Substitutions in a minibinder against PqqA binding protein

The target is PqqA binding protein from Pseudomonadota: MASRHISVSEQSRPMLPRHAKLRFDETRQRWVILAPERVLAPDDIAVEILQLCDGARSVAAIIDTLALKYTADRAEIGADVIAMLQDLADKGFLTEAREKTP

The starting minibinder is: SRASIAEIAPGTYLYVDDDYVIILRSKTGDDEYLGIWASRDDDGVIEFGQGPAAKSVVDYYKELFEDDPEYIAEARKSSLMSELEAFVRSLQ

Modelled complex:
């Protein structure tokens, strides 16, 4: 059973599972996550986070990138990033990169 | 990246792209579909799954993707499709 139960931390290297695709819907001019059971419409910041989720970047690196981009308090943006990713993980829309050693 | 969807039998749709195939089968001709899928990761490992698919999701796939008969025919001969078909047989 693929773990929809992953616990997201700054050390995590998240990615979408293979059966879930982040796609731009040209007709509706919005991003969607396509999966067999449902379609999610992430908001703009969630899309930015997911575009950095390549299974190689740690959540810490994602947070650093976004904090710099938005000149934002790292603690605040980090909490938001982790909460968003944890929500996706709980829905079964986030997985961990298989390789464990850097 | 190439992707396509086609009705391969009454009430049954096949969606394909480079590393993912799914059969979307109407269960009773009503709002319920069964999705049966196979995907290949970067390491070449194949994962299988099945689960309910809402008609609205099936309709959304049909809006996003075109029927490309040549790509569908090509994909139906792929090793990933062969693996999916074996998985489907193992279910019943």
């Amino acid at each position: 059973m693929a773990s929809r139960h992953i616990s997201v931390s700054e050390q995590s290297r998240p990615m979408l599972p293979r059966h879930a695709k982040l796609r731009f819907d040209e007709t509706r001019q919005r991003w969607v996550i396509l999966a067999p059971e449902r379609v999610l419409a992430p908001d703009d910041i969630a899309v930015e986070i997911l575009q950095l989720c390549d299974g190689a970047r740690s959540v810490a690196a994602i947070i650093d990138t976004l904090a710099l981009k938005y000149t934002a308090d790292r603690a605040e943006i980090g909490a938001d990033v982790i909460a968003m990713l944890q929500d996706l993980a709980d829905k079964g829309f986030l997985t961990e990169a298989r390789e464990k050693t850097p | 990246s190439r992707a396509s969807i086609a009705e391969i039998a009454p009430g049954t749709y096949l969606y394909v792209d480079d590393d993912y195939v799914i059969i979307l089968r109407s269960k009773t001709g009503d709002d319920e579909y069964l999705g049966i899928w196979a995907s290949r990761d970067d390491d070449g490992v194949i994962e299988f799954g099945q689960g309910p698919a809402a008609k609205s999701v099936v309709d959304y796939y049909k809006e996003l993707f075109e029927d490309d008969p040549e790509y569908i025919a090509e994909a139906r001969k792929s090793s990933l499709m062969s693996e999916l078909e074996a998985f489907v047989r193992s279910l019943q």

All structures and binding changes described here are computational predictions, not experimental observations.

The first mutant changes binder aspartate 19 to tyrosine and tyrosine 60 to isoleucine. Asp19 forms a salt bridge with target Lys21, while Tyr60 hydrogen-bonds to target Asp25 and lies against Arg28, Val32, Leu34 and Val39. Predicted affinity falls sharply from the starting baseline. No reliable binding arrangement emerges, and either lost set of contacts could be responsible.

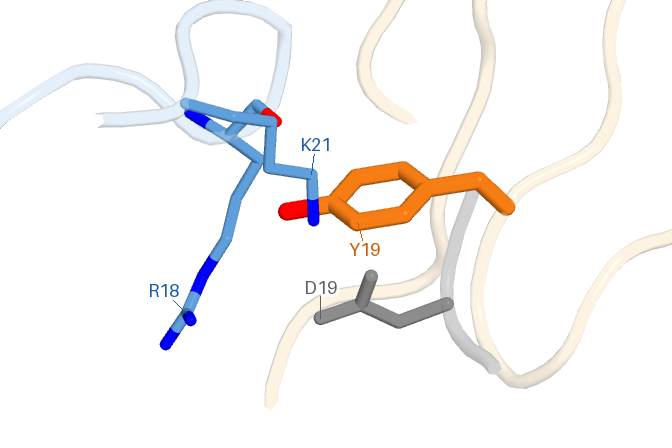
Aspartate 19 to tyrosine, overlaid on the baseline pose near target Arg18 and Lys21, with the old side chain gray, the new one orange and target residues blue. Here and below, any dashes link polar atoms that lie close in one sampled model; a bond that most other predictions lack is treated as absent in the text.

Next come proline 52 to isoleucine and leucine 64 to methionine. Pro52 grazes target Pro36 and Glu37, and Leu64, on the binder's first helix, rests on target Asp25 and Leu34. Predicted binding is improved, making this the baseline. Ile52 only brushes target Glu37, while Met64 keeps leucine's partners and adds target Val32. Methionine's flexible reach may help, though the substitutions are not tested separately.

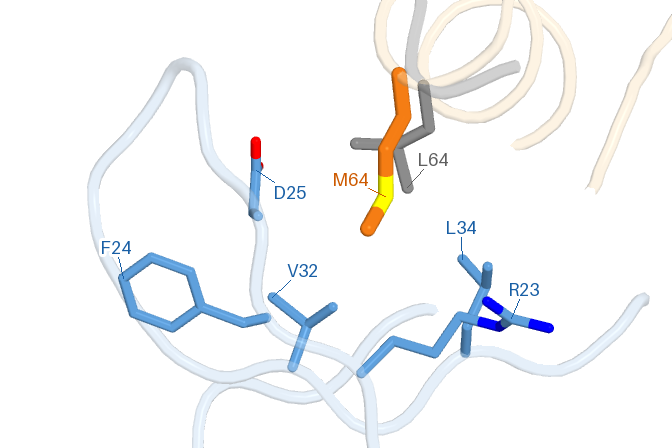
Leucine 64 to methionine, near target Asp25, Val32 and Leu34.

Tyrosine 20 to glutamate is paired with phenylalanine 65 to isoleucine. Tyr20 contacts target His19 and Lys21 and hydrogen-bonds to the His19 backbone, while Phe65 covers target Arg23 and Leu34. The calculation strongly disfavors the pair. It finds no convincing complex, perhaps because both aromatic surfaces are gone.

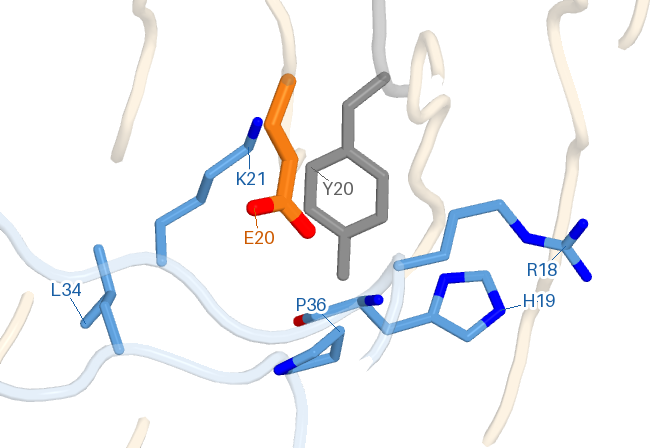
Tyrosine 20 to glutamate, near target His19, Lys21 and Pro36.

At the binder's N-terminus, serine 1 goes to glutamine and alanine 3 to glutamate. Both original residues only skim target Arg23. This mutant is predicted to bind much worse. It has no dependable placement, which such light contacts do not explain.

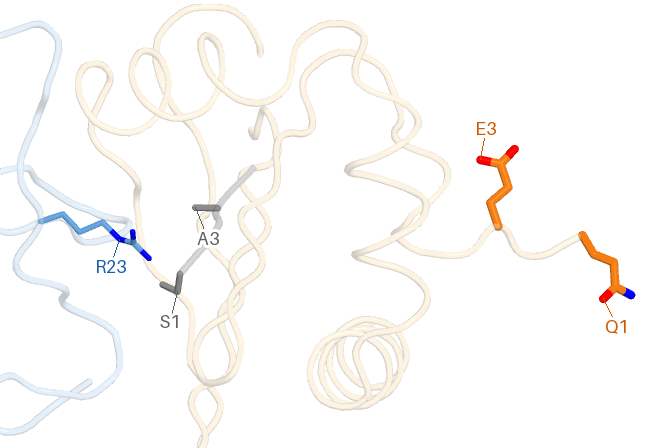
Serine 1 to glutamine and alanine 3 to glutamate, overlaid on the baseline pose near target Arg23.

Another mutant takes tyrosine 15 to asparagine and tyrosine 60 to glutamate. Tyr15 just reaches target Arg23, whereas Tyr60 sits against target Asp25 and nearby hydrophobic residues. The modelled interaction gets far weaker. Docking becomes uncertain, and a carboxylate at 60 would plausibly repel target Asp25.

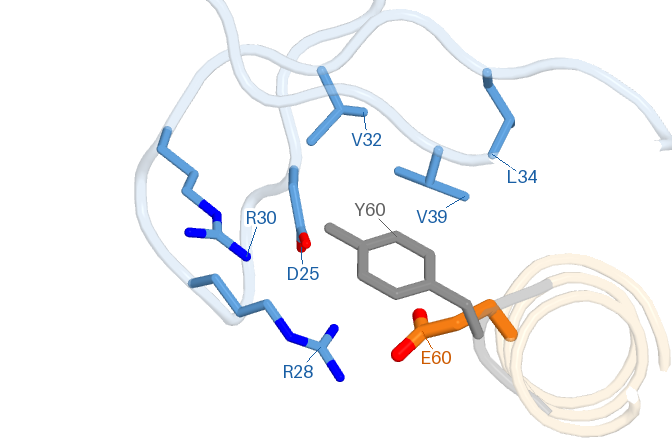
Tyrosine 60 to glutamate, overlaid on the baseline pose near target Asp25, Arg28 and Val32.

Aspartate 41 to glutamine comes with tyrosine 60 to valine. Asp41 lightly touches target Arg18, and Tyr60 supplies the hydrogen bond to target Asp25. Predicted binding is greatly reduced, with no clear binding mode. Valine is probably too short to span tyrosine's patch, and it has no hydroxyl.

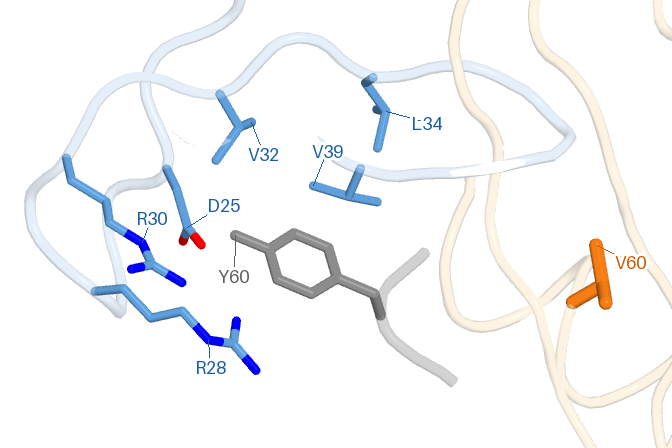
Tyrosine 60 to valine, overlaid on the baseline pose near target Asp25, Val32 and Val39.

On the binder's first helix, valine 57 goes to alanine and tyrosine 61 to phenylalanine. Val57 meets target Glu37 and Arg38, while Tyr61 lies on target Leu34 and Ala35, hydrogen-bonding to the latter's backbone. Predicted affinity falls. Ala57 retains only target Arg38, and Phe61 makes glancing contacts, suggesting that the hydroxyl helps seat the ring.

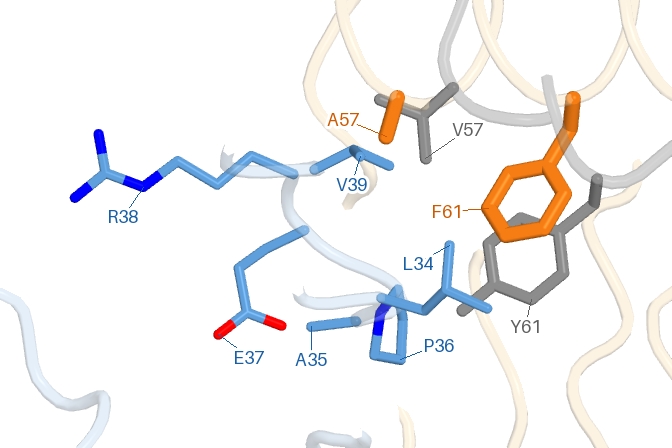
Valine 57 to alanine and tyrosine 61 to phenylalanine, along target Leu34 through Val39.

Alanine 3 to lysine and isoleucine 52 to methionine alter residues that graze target Arg23 and Glu37, respectively. The modelled interaction gets much weaker, and the binder cannot be placed reliably. The contacts offer little explanation, and charge alone seems unlikely, since mutants with either charge at position 3 fare poorly.

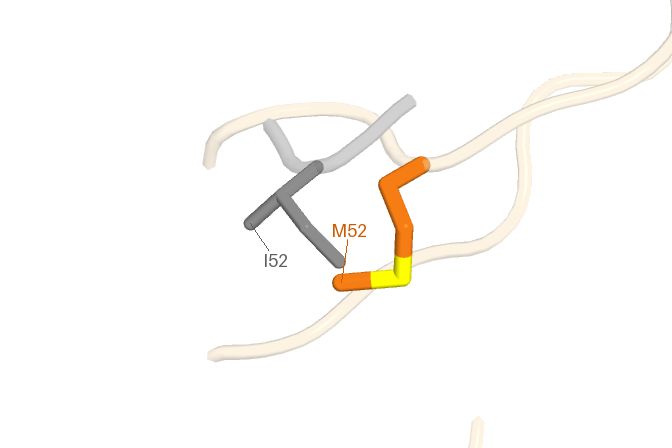
Isoleucine 52 to methionine, with no target residue close enough to draw.

Tyrosine 20 to arginine is combined with glutamate 63 to methionine. Tyr20 rests on target His19 and Lys21, and Glu63 forms a salt bridge with target Arg28. Predicted affinity falls steeply, leaving no trustworthy complex. Methionine cannot keep that bridge, and arginine may be unwelcome beside the target's Arg18 and Lys21.

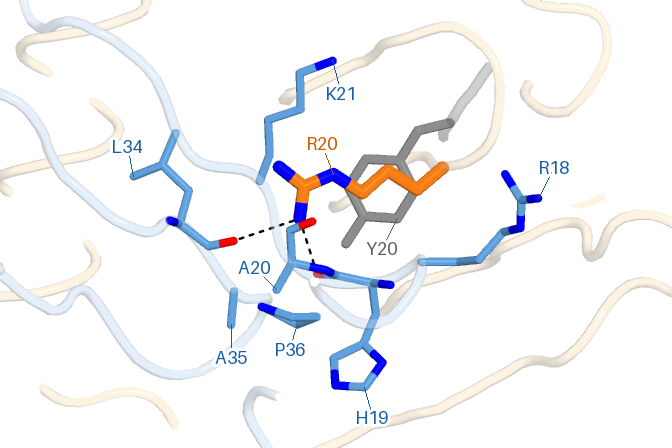
Tyrosine 20 to arginine, near target Arg18, His19 and Lys21.

In the binder's sheet, isoleucine 22 goes to valine and tryptophan 37 to alanine. Both original residues press on target Pro36, and Trp37 also meets target His19. The mutant is heavily disfavored by the calculation. Neither smaller residue holds a steady contact, so this target loop appears to need more bulk against it.

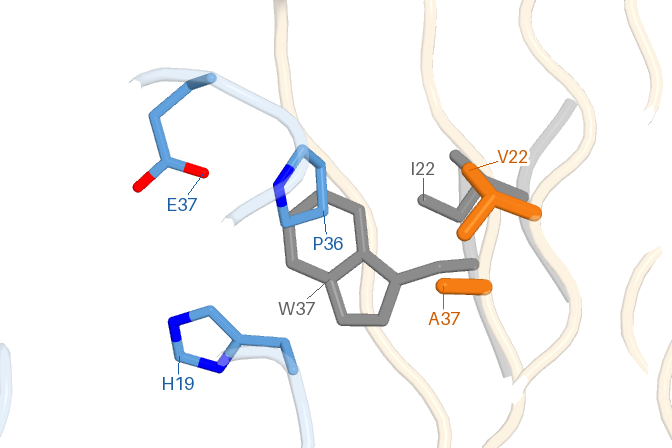
Tryptophan 37 to alanine and isoleucine 22 to valine, near target His19, Pro36 and Glu37.

Tryptophan 37 to threonine comes with alanine 53 to tyrosine. Trp37 covers target His19 and Pro36, while Ala53 skims target Pro36 and Glu37. Predicted binding is reduced. Thr37 has no lasting contact, but Tyr53 settles onto target Pro36 and Glu37, possibly making up for part of the missing ring.

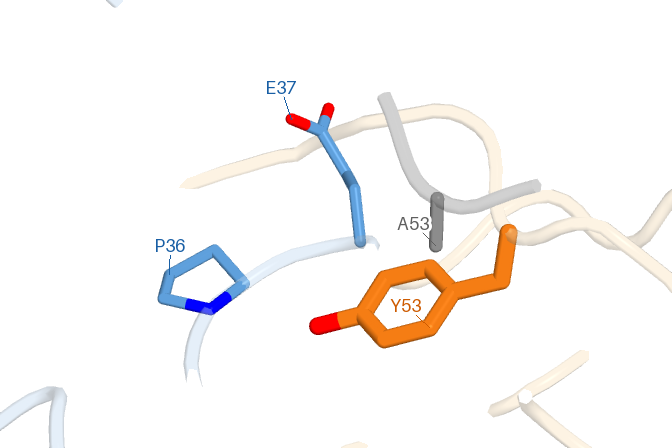
Alanine 53 to tyrosine, near target Pro36 and Glu37.

The next pair is aspartate 17 to glutamate and leucine 84 to phenylalanine. Asp17 forms a salt bridge with target Arg23, and Leu84 has no steady target partner. Predicted binding is essentially unchanged, so the baseline stays. Phe84 remains out of contact. Glu17 bridges target Lys21 as well as Arg23, but binder Asp19 loses its bridge to that lysine, which looks like an even trade.

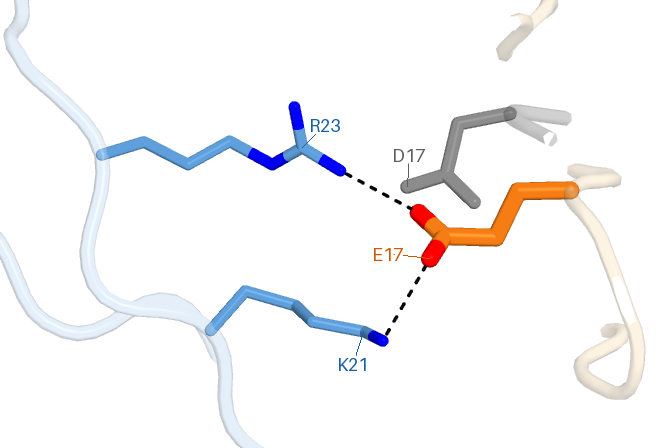
Aspartate 17 to glutamate, near target Lys21 and Arg23.

Tyrosine 20 to glutamate and tyrosine 60 to glutamate now appear together, replacing the rings against target His19 and Asp25, respectively. The combination is predicted to bind far worse. No credible arrangement is found, consistent with both sites needing packing that a carboxylate supplies poorly.

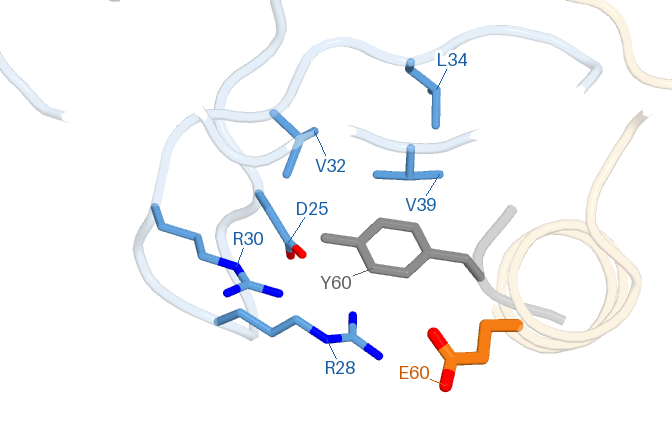
Tyrosine 60 to glutamate, overlaid on the baseline pose near target Asp25, Val32 and Leu34.

Glycine 35 to alanine is paired with isoleucine 52 to lysine. Gly35, in the binder's fourth strand, makes no steady contact, and Ile52 brushes target Glu37. Predicted affinity rises substantially, and this becomes the baseline. Ala35 now touches target Pro36, Lys52 makes a backbone hydrogen bond to target Glu37, and binder Trp37 also reaches that glutamate. The added methyl may fill a gap beside the proline, though either substitution could contribute.

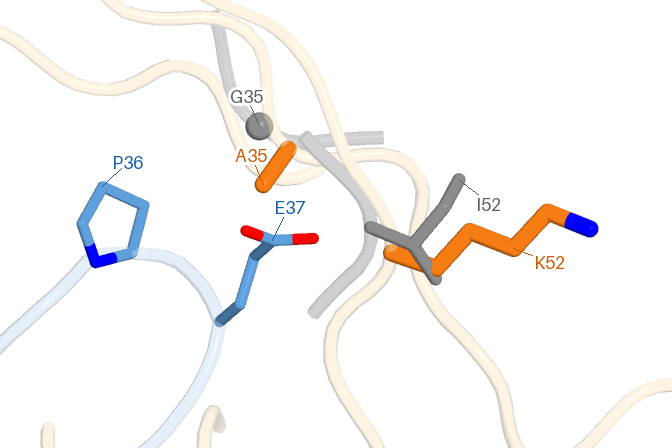
Isoleucine 52 to lysine and glycine 35 to alanine, near target Pro36 and Glu37.

Tyrosine 20 to valine comes with leucine 24 to phenylalanine. Tyr20 currently contacts target His19, Lys21 and Pro36, while Leu24 hardly reaches that proline. The modelled interaction gets stronger, and both substitutions join the baseline. Val20 keeps target His19, Phe24 lies against target Pro36, and binder Tyr15 and Asp19 gain polar contacts with target Arg23 and Arg18, respectively. Position 20 evidently need not be aromatic here, perhaps because Phe24 helps cover the proline.

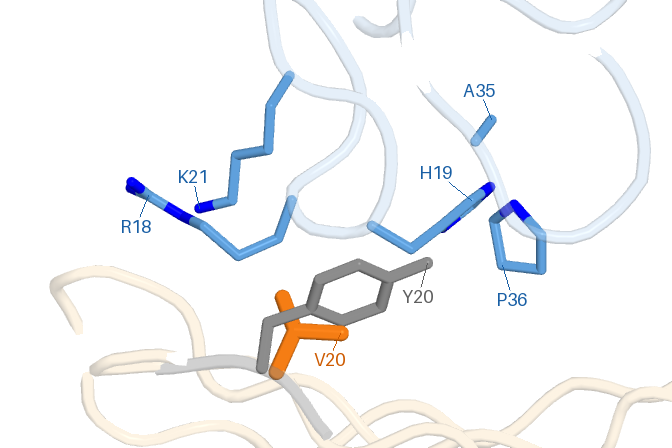
Tyrosine 20 to valine, near target His19, Lys21 and Pro36.

Threonine 12 to asparagine accompanies lysine 52 to isoleucine. Thr12 has no stable target contact, and Lys52 now only grazes target Glu37. Predicted affinity holds about level, and the baseline is retained. The contacts are similar too, suggesting that lysine at 52 matters little in this background.

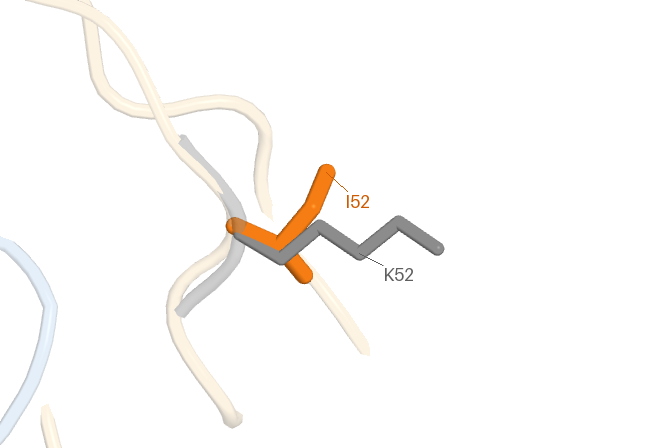
Lysine 52 to isoleucine, with no target residue close enough to draw.

Another mutant changes alanine 6 to glutamate and isoleucine 22 to alanine. Ala6 lacks a steady target partner, while Ile22 sits on target Pro36. Predicted binding is sharply reduced. Glu6 stays off the target and Ala22 still meets the proline, but binder Tyr60 loses its packing against target Asp25. Lost bulk at 22 may loosen the fit, although an effect of Glu6 cannot be excluded.

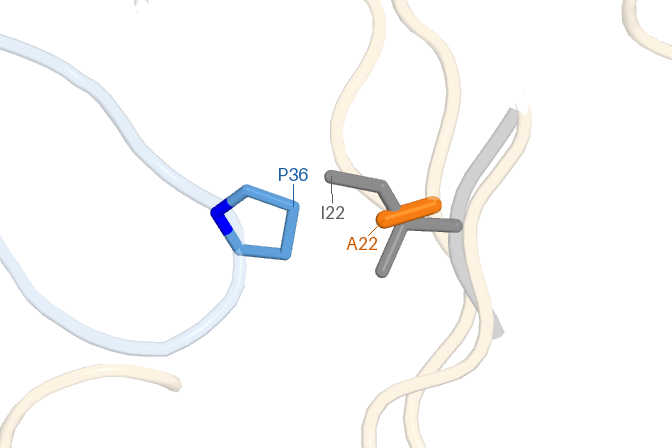
Isoleucine 22 to alanine, near target Pro36.

Aspartate 19 to tyrosine is combined with tyrosine 60 to phenylalanine. Asp19 bridges target Arg18 and Lys21, and Tyr60 hydrogen-bonds to target Asp25. The calculation disfavors this mutant by a wide margin. Phe60 keeps much of the packing without the hydrogen bond. Tyr19 lands on target His19 and Pro36, while binder Val20, Ile22 and Phe24 lose their contacts there. Both the missing polar interactions and the rearranged packing may count.

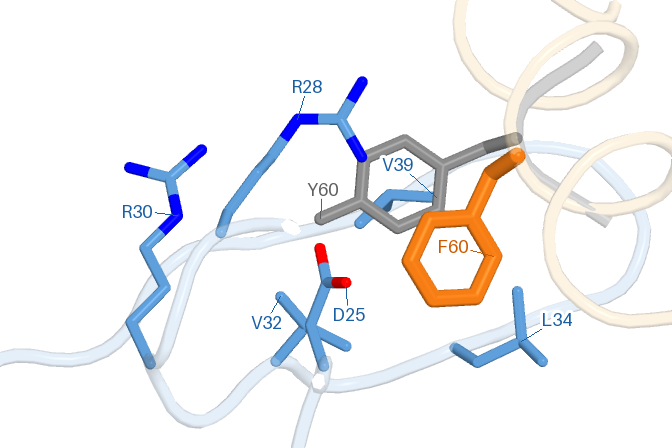
Tyrosine 60 to phenylalanine, near target Asp25, Val32, Leu34 and Val39.

Tryptophan 37 to tyrosine comes with arginine 40 to valine. Trp37 spans target His19, Pro36 and Glu37, and Arg40 skims target Arg18. Predicted binding is about unchanged, and neither substitution is kept. Val40 remains peripheral, while Tyr37 covers tryptophan's partners and hydrogen-bonds to target Glu37, suggesting that either ring can serve.

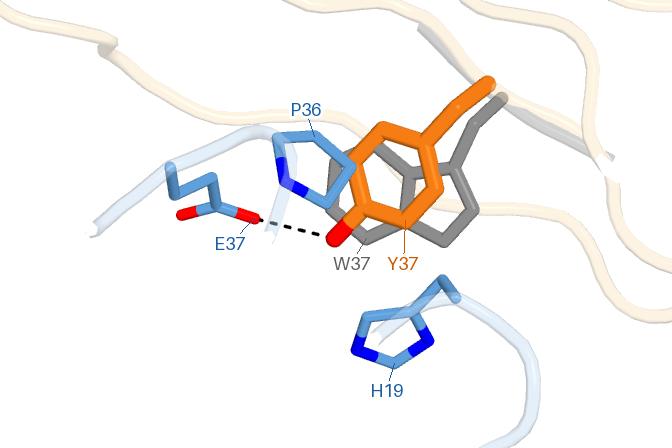
Tryptophan 37 to tyrosine, near target His19, Pro36 and Glu37.

The best design carries Val20, Phe24, Ala35, Lys52 and Met64, and is predicted to bind far better than the start: SRASIAEIAPGTYLYVDDDVVIIFRSKTGDDEYLAIWASRDDDGVIEFGQGKAAKSVVDYYKEMFEDDPEYIAEARKSSLMSELEAFVRSLQ

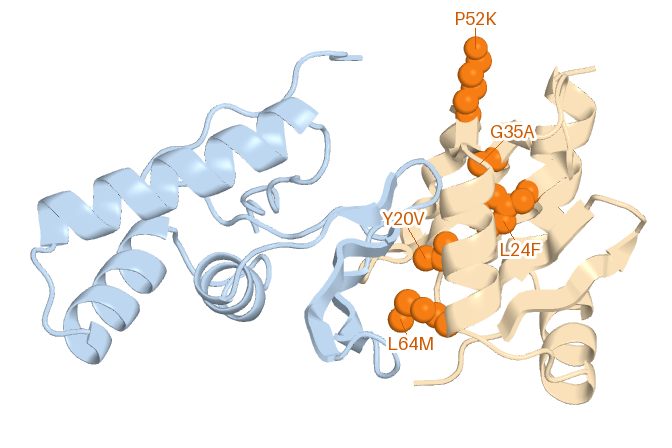
The final complex, with the target pale blue, the binder pale orange and side chains that differ from the start as orange spheres.

The predictions favor a binder sheet that surrounds target Pro36 with nonpolar side chains: isoleucine at 22, phenylalanine at 24, alanine at 35 and tryptophan or tyrosine at 37. Beside these, an uncharged residue at 20 suits target His19. On the binder's helix and the adjoining loop, they favor Tyr60 and Tyr61, which combine packing with hydrogen bonds to target Asp25 and the Ala35 backbone, flanked by hydrophobic Val57, Met64 and Phe65. Acidic residues at binder positions 17, 19, 42, 43 and 63 complement the target's Arg18, Lys21, Arg23, Arg28 and Lys100.

The calculation disfavors mutants that replace binder Tyr60, put a charge at 20 or 3, or shrink 22 or 37. Because every mutant carries two substitutions, these single-position preferences remain inferences, best supported where the pattern recurs with different partners.